# Mutations in a minibinder against a putative pre-16S rRNA nuclease

The target is a putative pre-16S rRNA nuclease from Arenimonas.

Target sequence: MAWQQAGVLTVLAFDVGARRTGVAVGNSLSGTARPVGILDVHEAGPDWPALDAWMRDWMPDGLVVGNPLTQDGDNQPARDKAIRFARALQQRYGKPISFMDERNSSIEAAQRFAESRARGEAKRHQADQLDAWAAVIILERWFQQPHNRTELDAIA

Starting binder sequence: NNLSPEERERRRLKRKLRPILKKFKKIHRAGKLNEEEKEVYKIGLFNIEEDVSPEFLKELLRKFDEVTKKGKKREKAQ

Co-folded model of the target and the binder:
């Protein structure tokens, strides 16, 4: 699935976790992103109604999924889960799917969340928002580091 | 402890933009935005909460006005 041609892109990004997936939205014009929320992932699959609503509201041109790589470039269980999630997104929405390296994203997300709270931009009891801030980091890296992007269709 | 002139202008322009976005949201929910309108709306929707320049906001308001005029012309022709 090919990305839209040159122009301003709106993108949703996902930090896939065991039972919860952080979601962020971003815009290529500014290269910035911000949290959207948390997507619950149940045994039967993601909370599709919640994600459908975000897809309708934001109309993203494509989607980014965090790629949990190790120092050796391989983290089989976490990567397999991220790939399965990405394939489900592709099947449901038919949008381009890209992967982005998320090494150390949790540490950076905690730093960004703490900074946001110091500026009065985040609410005090939004600790569950850390997963969404990890998705913010993933998306900002995707904007800034095009050479580190991997397209879902390129994964053998 | 006070707003710079740029920050005052930014707030003024965002105050103009918010009702336009609310109107476009309603039209979008009804499935009636065309592709050009969707593109302008998506830019406005994301950037209303960003620290963008007054020049950017003026250009965005101009683009909303442009697509609104095209939409009214298309409705009259039908």
């Amino acid at each position: 699935m090919a990305w839209q041609q040159a122009g301003v892109l709106t993108v949703l990004a996902f930090d896939v976790g065991a039972r919860r997936t952080g979601v962020a939205v971003g815009n290529s014009l500014s290269g910035t992103a911000r949290p959207v929320g948390i997507l619950d992932v149940h045994e039967a699959g993601p909370d599709w109604p919640a994600l459908d609503a975000w897809m309708r509201d934001w109309m993203p041109d494509g989607l980014v999924v965090g790629n949990p790589l190790t120092q050796d470039g391989d983290n089989q269980p976490a990567r397999d889960k991220a790939i399965r999630f990405a394939r489900a997104l592709q099947q449901r929405y038919g949008k381009p799917i890209s992967f982005m390296d998320e090494r150390n994203s949790s540490i950076e997300a905690a730093q960004r969340f703490a900074e946001s709270r110091a500026r009065g931009e985040a609410k005090r009891h939004q600790a569950d928002q850390l997963d969404a801030w990890a998705a913010v980091i993933i998306l900002e890296r995707w904007f800034q580091q095009p050479h580190n992007r991997t397209e879902l269709d390129a994964i053998a | 402890n006070n707003l710079s002139p740029e920050e005052r202008e930014r707030r003024r322009l965002k105050r103009k933009l918010r009702p336009i976005l609310k109107k476009f949201k309603k039209i979008h929910r009804a499935g009636k935005l065309n592709e050009e309108e969707k593109e302008v709306y998506k830019i406005g929707l994301f950037n209303i909460e960003e620290d963008v320049s007054p020049e950017f906001l003026k250009e965005l308001l101009r683009k909303f006005d442009e697509v609104t005029k095209k939409g009214k012309k298309r409705e009259k022709a039908q």

Every structure here is computed, and every binding outcome is a prediction drawn from those structures rather than a measurement.

## F46->Q + E49->Y

Where F46->Q + E49->Y is made, predicted affinity falls steeply. Both positions lie in binder helix 2. In the parent, F46 rests against target V25, G26, N27, R34 and W58 and forms a backbone hydrogen bond with R34, while E49 lies along that same arginine. The mutant has no reliable bound arrangement. Polar glutamine may be a poor substitute for a ring here, but the two mutations cannot be judged separately.

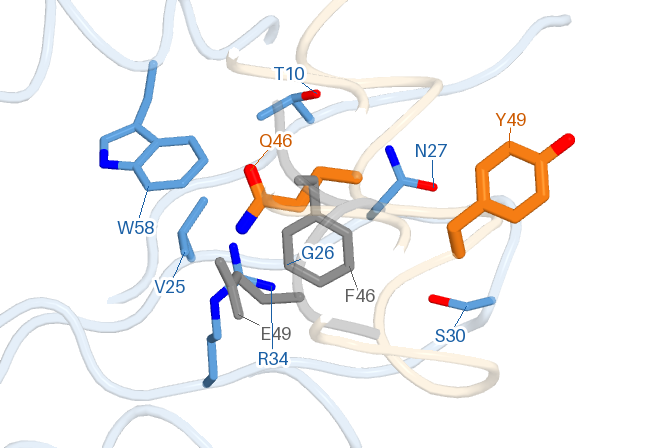
F46->Q + E49->Y is overlaid on the parent's pose near target V25, N27, R34 and W58, with old side chains gray, new ones orange and target residues blue. In every panel, a dashed line is a polar contact in that particular model; only those that persist from model to model count as bonds in the text.

## E49->G

From what the model says, E49->G likely diminishes binding. Glutamate lies against target R34, whereas glycine hardly reaches it. The lost contact may be compounded by glycine's tendency to loosen a helix.

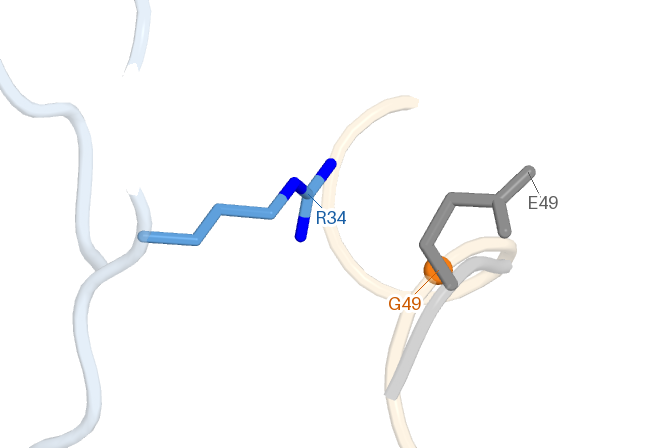
E49->G is shown beside target R34.

## L45->A + E50->K

It would seem that L45->A + E50->K leaves predicted affinity much lower. In the parent, L45 meets target W58, and E50, in the loop after helix 2, makes a hydrogen bond to target T32 and a salt bridge to R34. No convincing complex emerges for the mutant. It both shrinks a hydrophobic side chain and brings positive charge toward an arginine, and either could hurt.

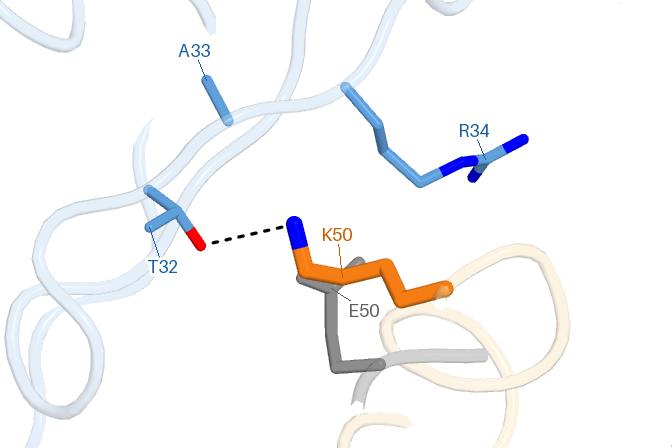
E50->K is shown with target T32, A33 and R34.

## R29->K + F46->M

Computed against the parent, R29->K + F46->M is strongly negative for binding. R29, in binder helix 1, forms a salt bridge with target D57, though it also sits near positively charged R56. The model cannot place the mutant with confidence. Lysine keeps the charge, so suspicion falls on replacing the flat F46 ring with flexible methionine, but this design does not isolate that change.

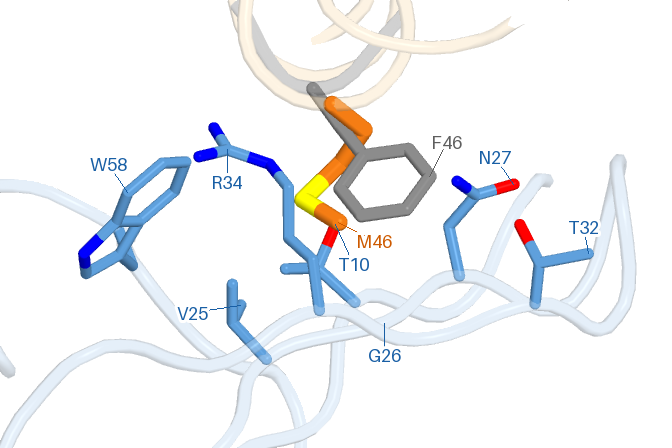
F46->M is shown among target V25, G26, N27, R34 and W58.

## H28->Y

The prediction for H28->Y is probably a worse binder. Histidine, in helix 1, hydrogen-bonds to the backbone of target R56 and leans on M59, and tyrosine does both too. Elsewhere, binder F56 gains contact with target W3, while binder K38 loses M59. The larger ring may shift the binder, although the contacts do not clearly explain the decline.

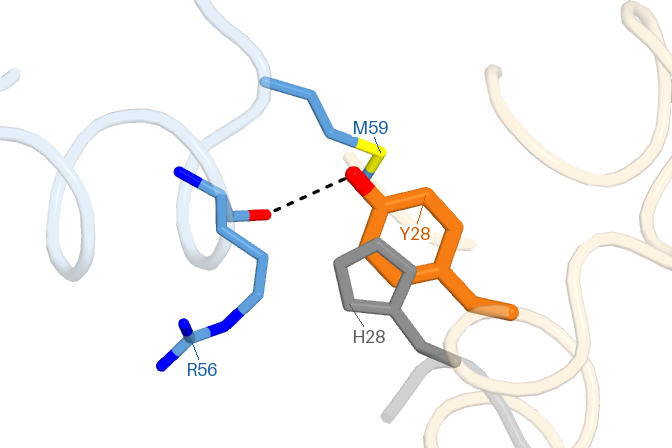
H28->Y is shown with target R56 and M59.

## H28->I

H28->I leaves the binder's modelled hold on the target far looser than the parent's. Isoleucine still meets target M59, but its hydrocarbon side chain cannot hydrogen-bond to the R56 backbone. That bond probably matters, though the tyrosine design shows that keeping it is not sufficient.

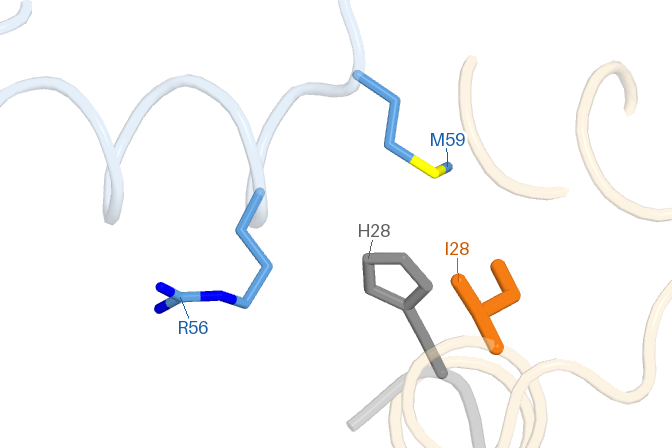
The H28->I substitution appears beside target R56 and M59.

## N47->S

Where N47->S is made, expected affinity slips. Asparagine, in helix 2, only grazes target N27, and the shorter serine makes no lasting contact. Its neighbours rearrange: binder F46 reaches target T10, and E50 gains hydrogen bonds to N27 and S30. However, target R34 loses both its backbone hydrogen bond with F46 and its salt bridge with E50, which apparently outweighs the gains.

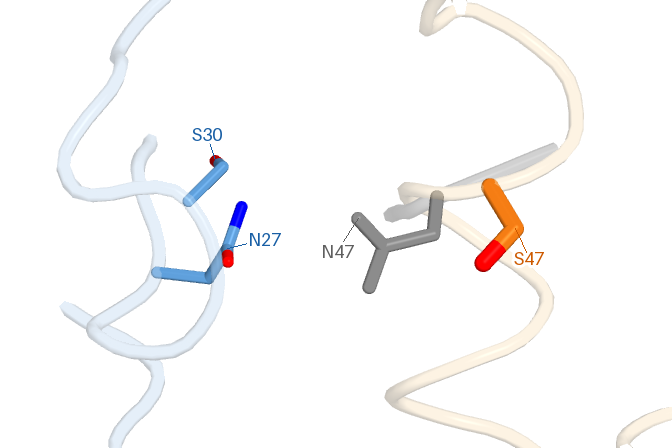
N47->S is shown near target N27 and S30.

## E39->Q + I43->L

From what the model says, E39->Q + I43->L likely enhances binding. Both positions are in helix 2. E39 brushes target Q4 and V8, glutamine brushes only V8, and leucine rests against V8 just as isoleucine does. These contacts do not explain the gain. Removing a charge or using the more helix-friendly leucine might help, but neither is tested alone. Both mutations are carried forward in the new parent.

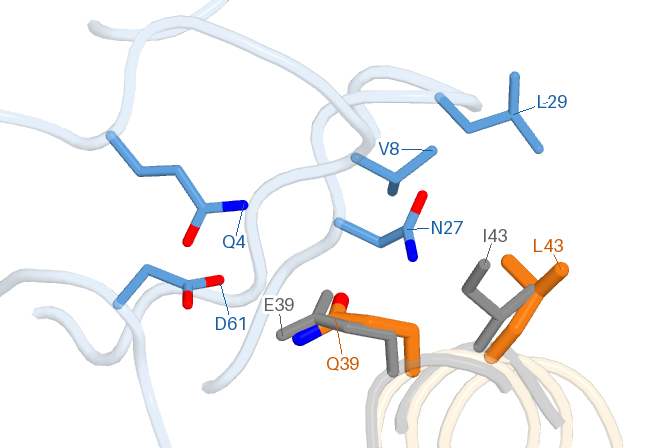
E39->Q + I43->L is shown with target Q4, V8, N27, L29 and D61.

## H28->D

It would seem that H28->D leaves computed affinity far lower. Histidine's contacts with target R56 and M59 give way to an uncertain placement of the whole binder. Aspartate is short and negative, a poor partner for methionine or a backbone carbonyl. Together with tyrosine and isoleucine, it suggests that this site suits histidine's particular combination of size and hydrogen bonding.

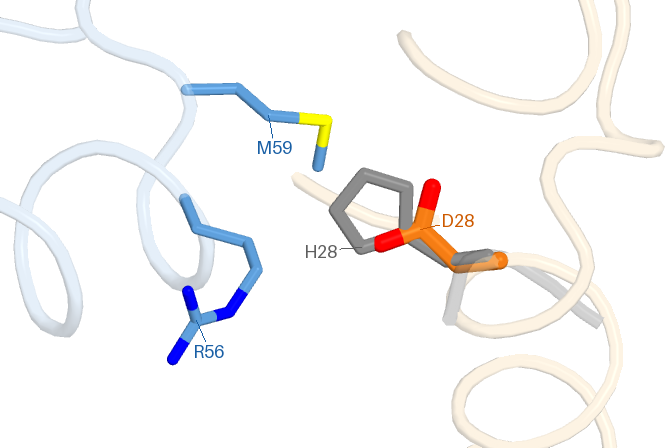
H28->D is overlaid on the parent's pose beside target R56 and M59.

## K42->W + F46->Y

Computed against the parent, K42->W + F46->Y is sharply negative for binding. K42, in helix 2, lies along target M59, hydrogen-bonds to its backbone and forms a salt bridge with D61. The mutant finds no dependable docking position. Tryptophan gives up the charge, while tyrosine adds a hydroxyl to the closely surrounded ring at 46. Either could be responsible.

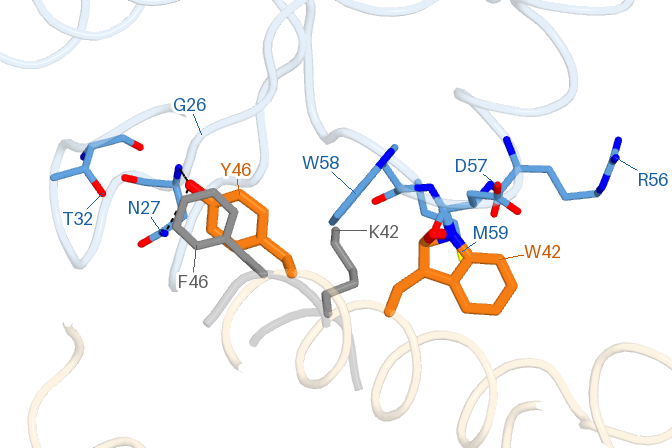
K42->W + F46->Y is shown with target G26, N27, T32, D57, W58 and M59.

## K42->I + F46->Y

The prediction for K42->I + F46->Y is probably a much worse binder. Again the complex is too uncertain to read. Isoleucine is smaller than tryptophan, so excess bulk at 42 is unlikely to be the whole explanation. Both designs remove the partner of target D61 and both carry Y46, so those causes remain entangled.

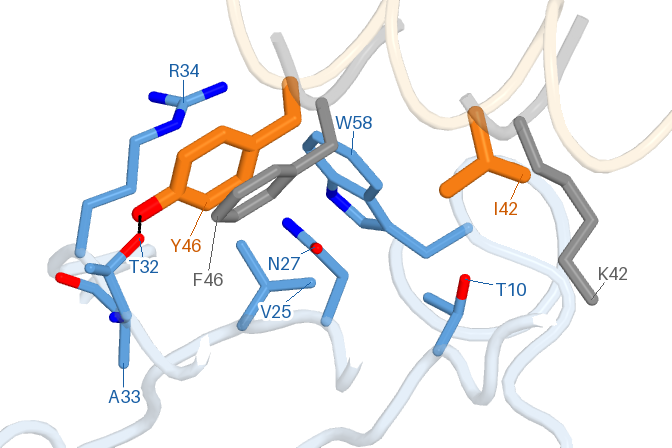
K42->I + F46->Y is shown with target T10, V25, N27, R34 and W58.

## L43->V + F46->L

L43->V + F46->L leaves the predicted hold on the target much looser. The parent's L43 touches target V8, and F46 spreads across the strand from V25 to N27. No trustworthy bound structure results for the mutant. Both replacements are hydrophobic but smaller, suggesting that size and shape matter, though the loss cannot be assigned to one position.

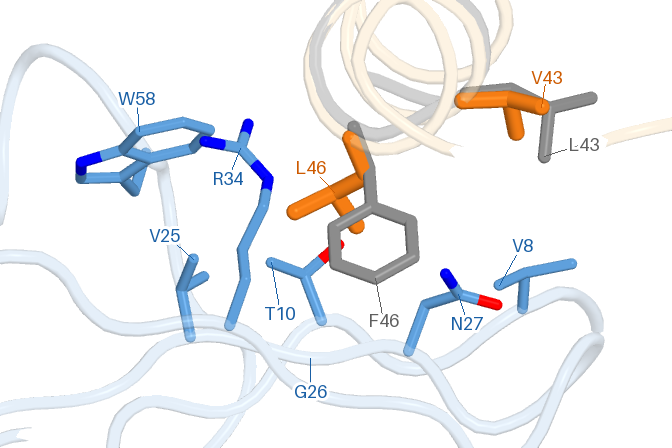
L43->V + F46->L is shown with target V8, V25, G26, N27, R34 and W58.

## F46->T

Where F46->T is made, modelled affinity plunges. Threonine touches target T10 and W58 but loses V25, G26, N27 and R34, including the backbone hydrogen bond. This single mutation shows that position 46 matters in its own right. A small side chain apparently cannot span the strand surface that phenylalanine covers, and the earlier paired designs are consistent with a specific preference for that ring.

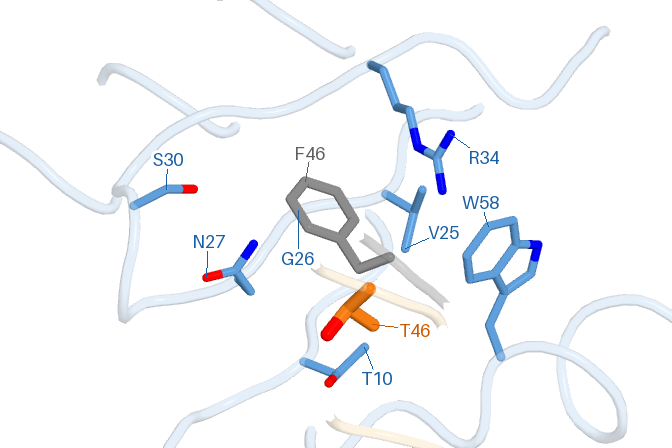
F46->T is shown among target T10, V25, G26, N27, R34 and W58.

## L45->A

From what the model says, L45->A likely weakens binding. Leucine sits against the ring of target W58, while alanine only skims W58 and R34, probably giving up hydrophobic burial. The decline is milder than with L45->A + E50->K, which hints that the charge reversal contributes there, although the parents differ.

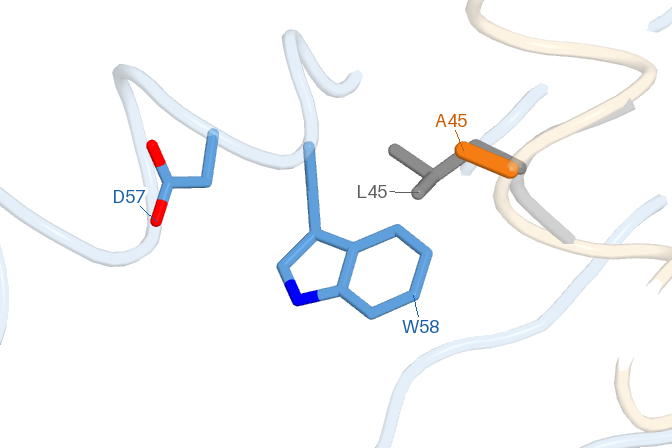
L45->A is shown beside target D57 and W58.

## E50->R

It would seem that E50->R leaves expected affinity much lower. Arginine keeps the hydrogen bond to target T32 but loses the salt bridge to R34. Binder F46 also loses its backbone hydrogen bond to R34, and binder F56, in helix 3, leaves target L29. As with the lysine design, a positive charge facing R34 is a plausible cause, and here the disturbance spreads beyond the mutated residue.

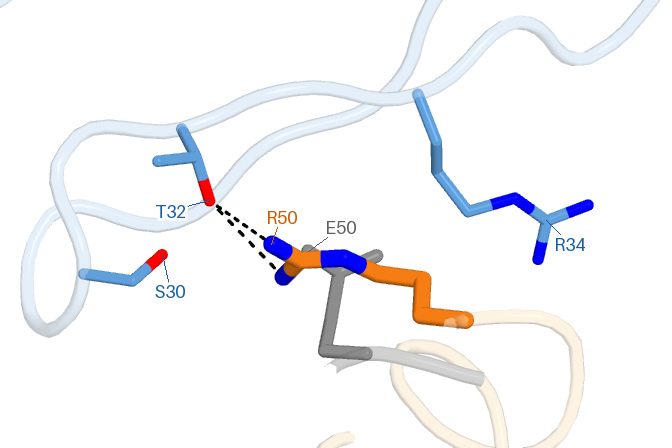
E50->R is shown with target S30, T32 and R34.

## N47->F

Computed against the parent, N47->F is positive for binding. Where asparagine scarcely meets target N27, phenylalanine lies across N27 and the loop residues L29 and S30. Binder L45 gains a backbone hydrogen bond to target R34, although F46 loses contact with W58. The ring seems to cover surface that asparagine and serine leave unused. This mutation is carried forward in the new parent.

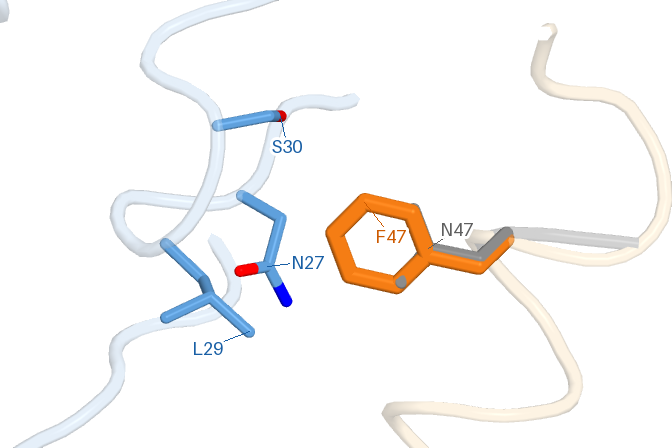
N47->F is shown against target N27, L29 and S30.

## R11->E + G71->R

The prediction for R11->E + G71->R is probably a neutral change. Position 11 is in binder helix 1 and position 71 in helix 3, and neither makes sustained contact with the target before or after mutation. That likely explains why these charge changes are tolerated. The parent is retained.

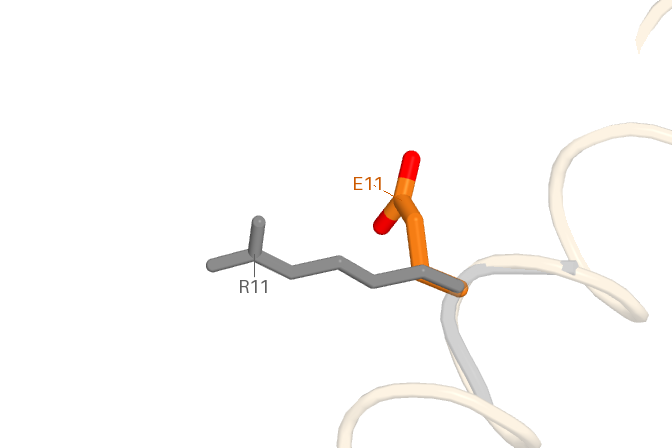
R11->E is shown, with no target residue close enough to be drawn.

## The resulting design

The best design carries E39->Q + I43->L + N47->F. It is predicted to bind far better than the starting binder, and its interface is modelled with confidence.

Final binder sequence: NNLSPEERERRRLKRKLRPILKKFKKIHRAGKLNEEEKQVYKLGLFFIEEDVSPEFLKELLRKFDEVTKKGKKREKAQ

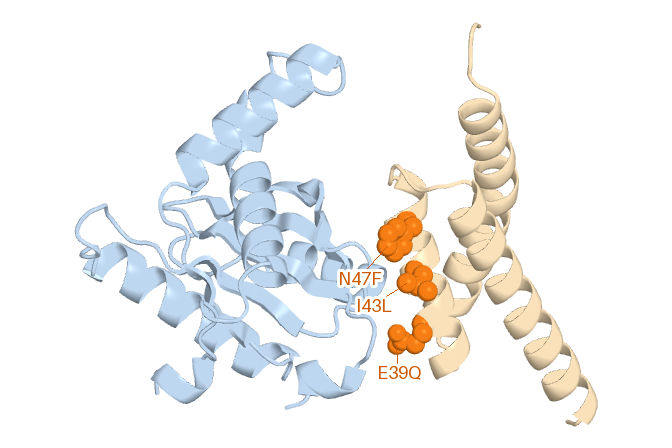
The whole final complex shows the target in pale blue, the binder in pale orange and the side chains that differ from the start as orange spheres.

## What the predictions favor

The predictions favor large hydrophobic side chains along binder helix 2: phenylalanine at 46 over target V25, G26, N27 and R34, phenylalanine at 47 against N27, L29 and S30, and leucine at 45 on W58. Around target R34, they favor glutamate at 49 for side-chain contact and at 50 for a salt bridge, together with backbone hydrogen bonds from binder positions 45 and 46.

Near target R56 and M59, histidine at 28 outperforms every replacement tried. Binder R29 and K42 pair with target D57 and D61, but neither is tested alone. Binder K38 and Y41 against target M59, and F56 against L29, also contribute contacts but are never mutated. Q39 and L43 are favored as a pair, for reasons the contacts leave open.

The changes to avoid are smaller side chains at 45, 46, 47 or 49, positive charge at 50, and replacement of H28. Every design that replaces F46 is predicted to bind much more weakly.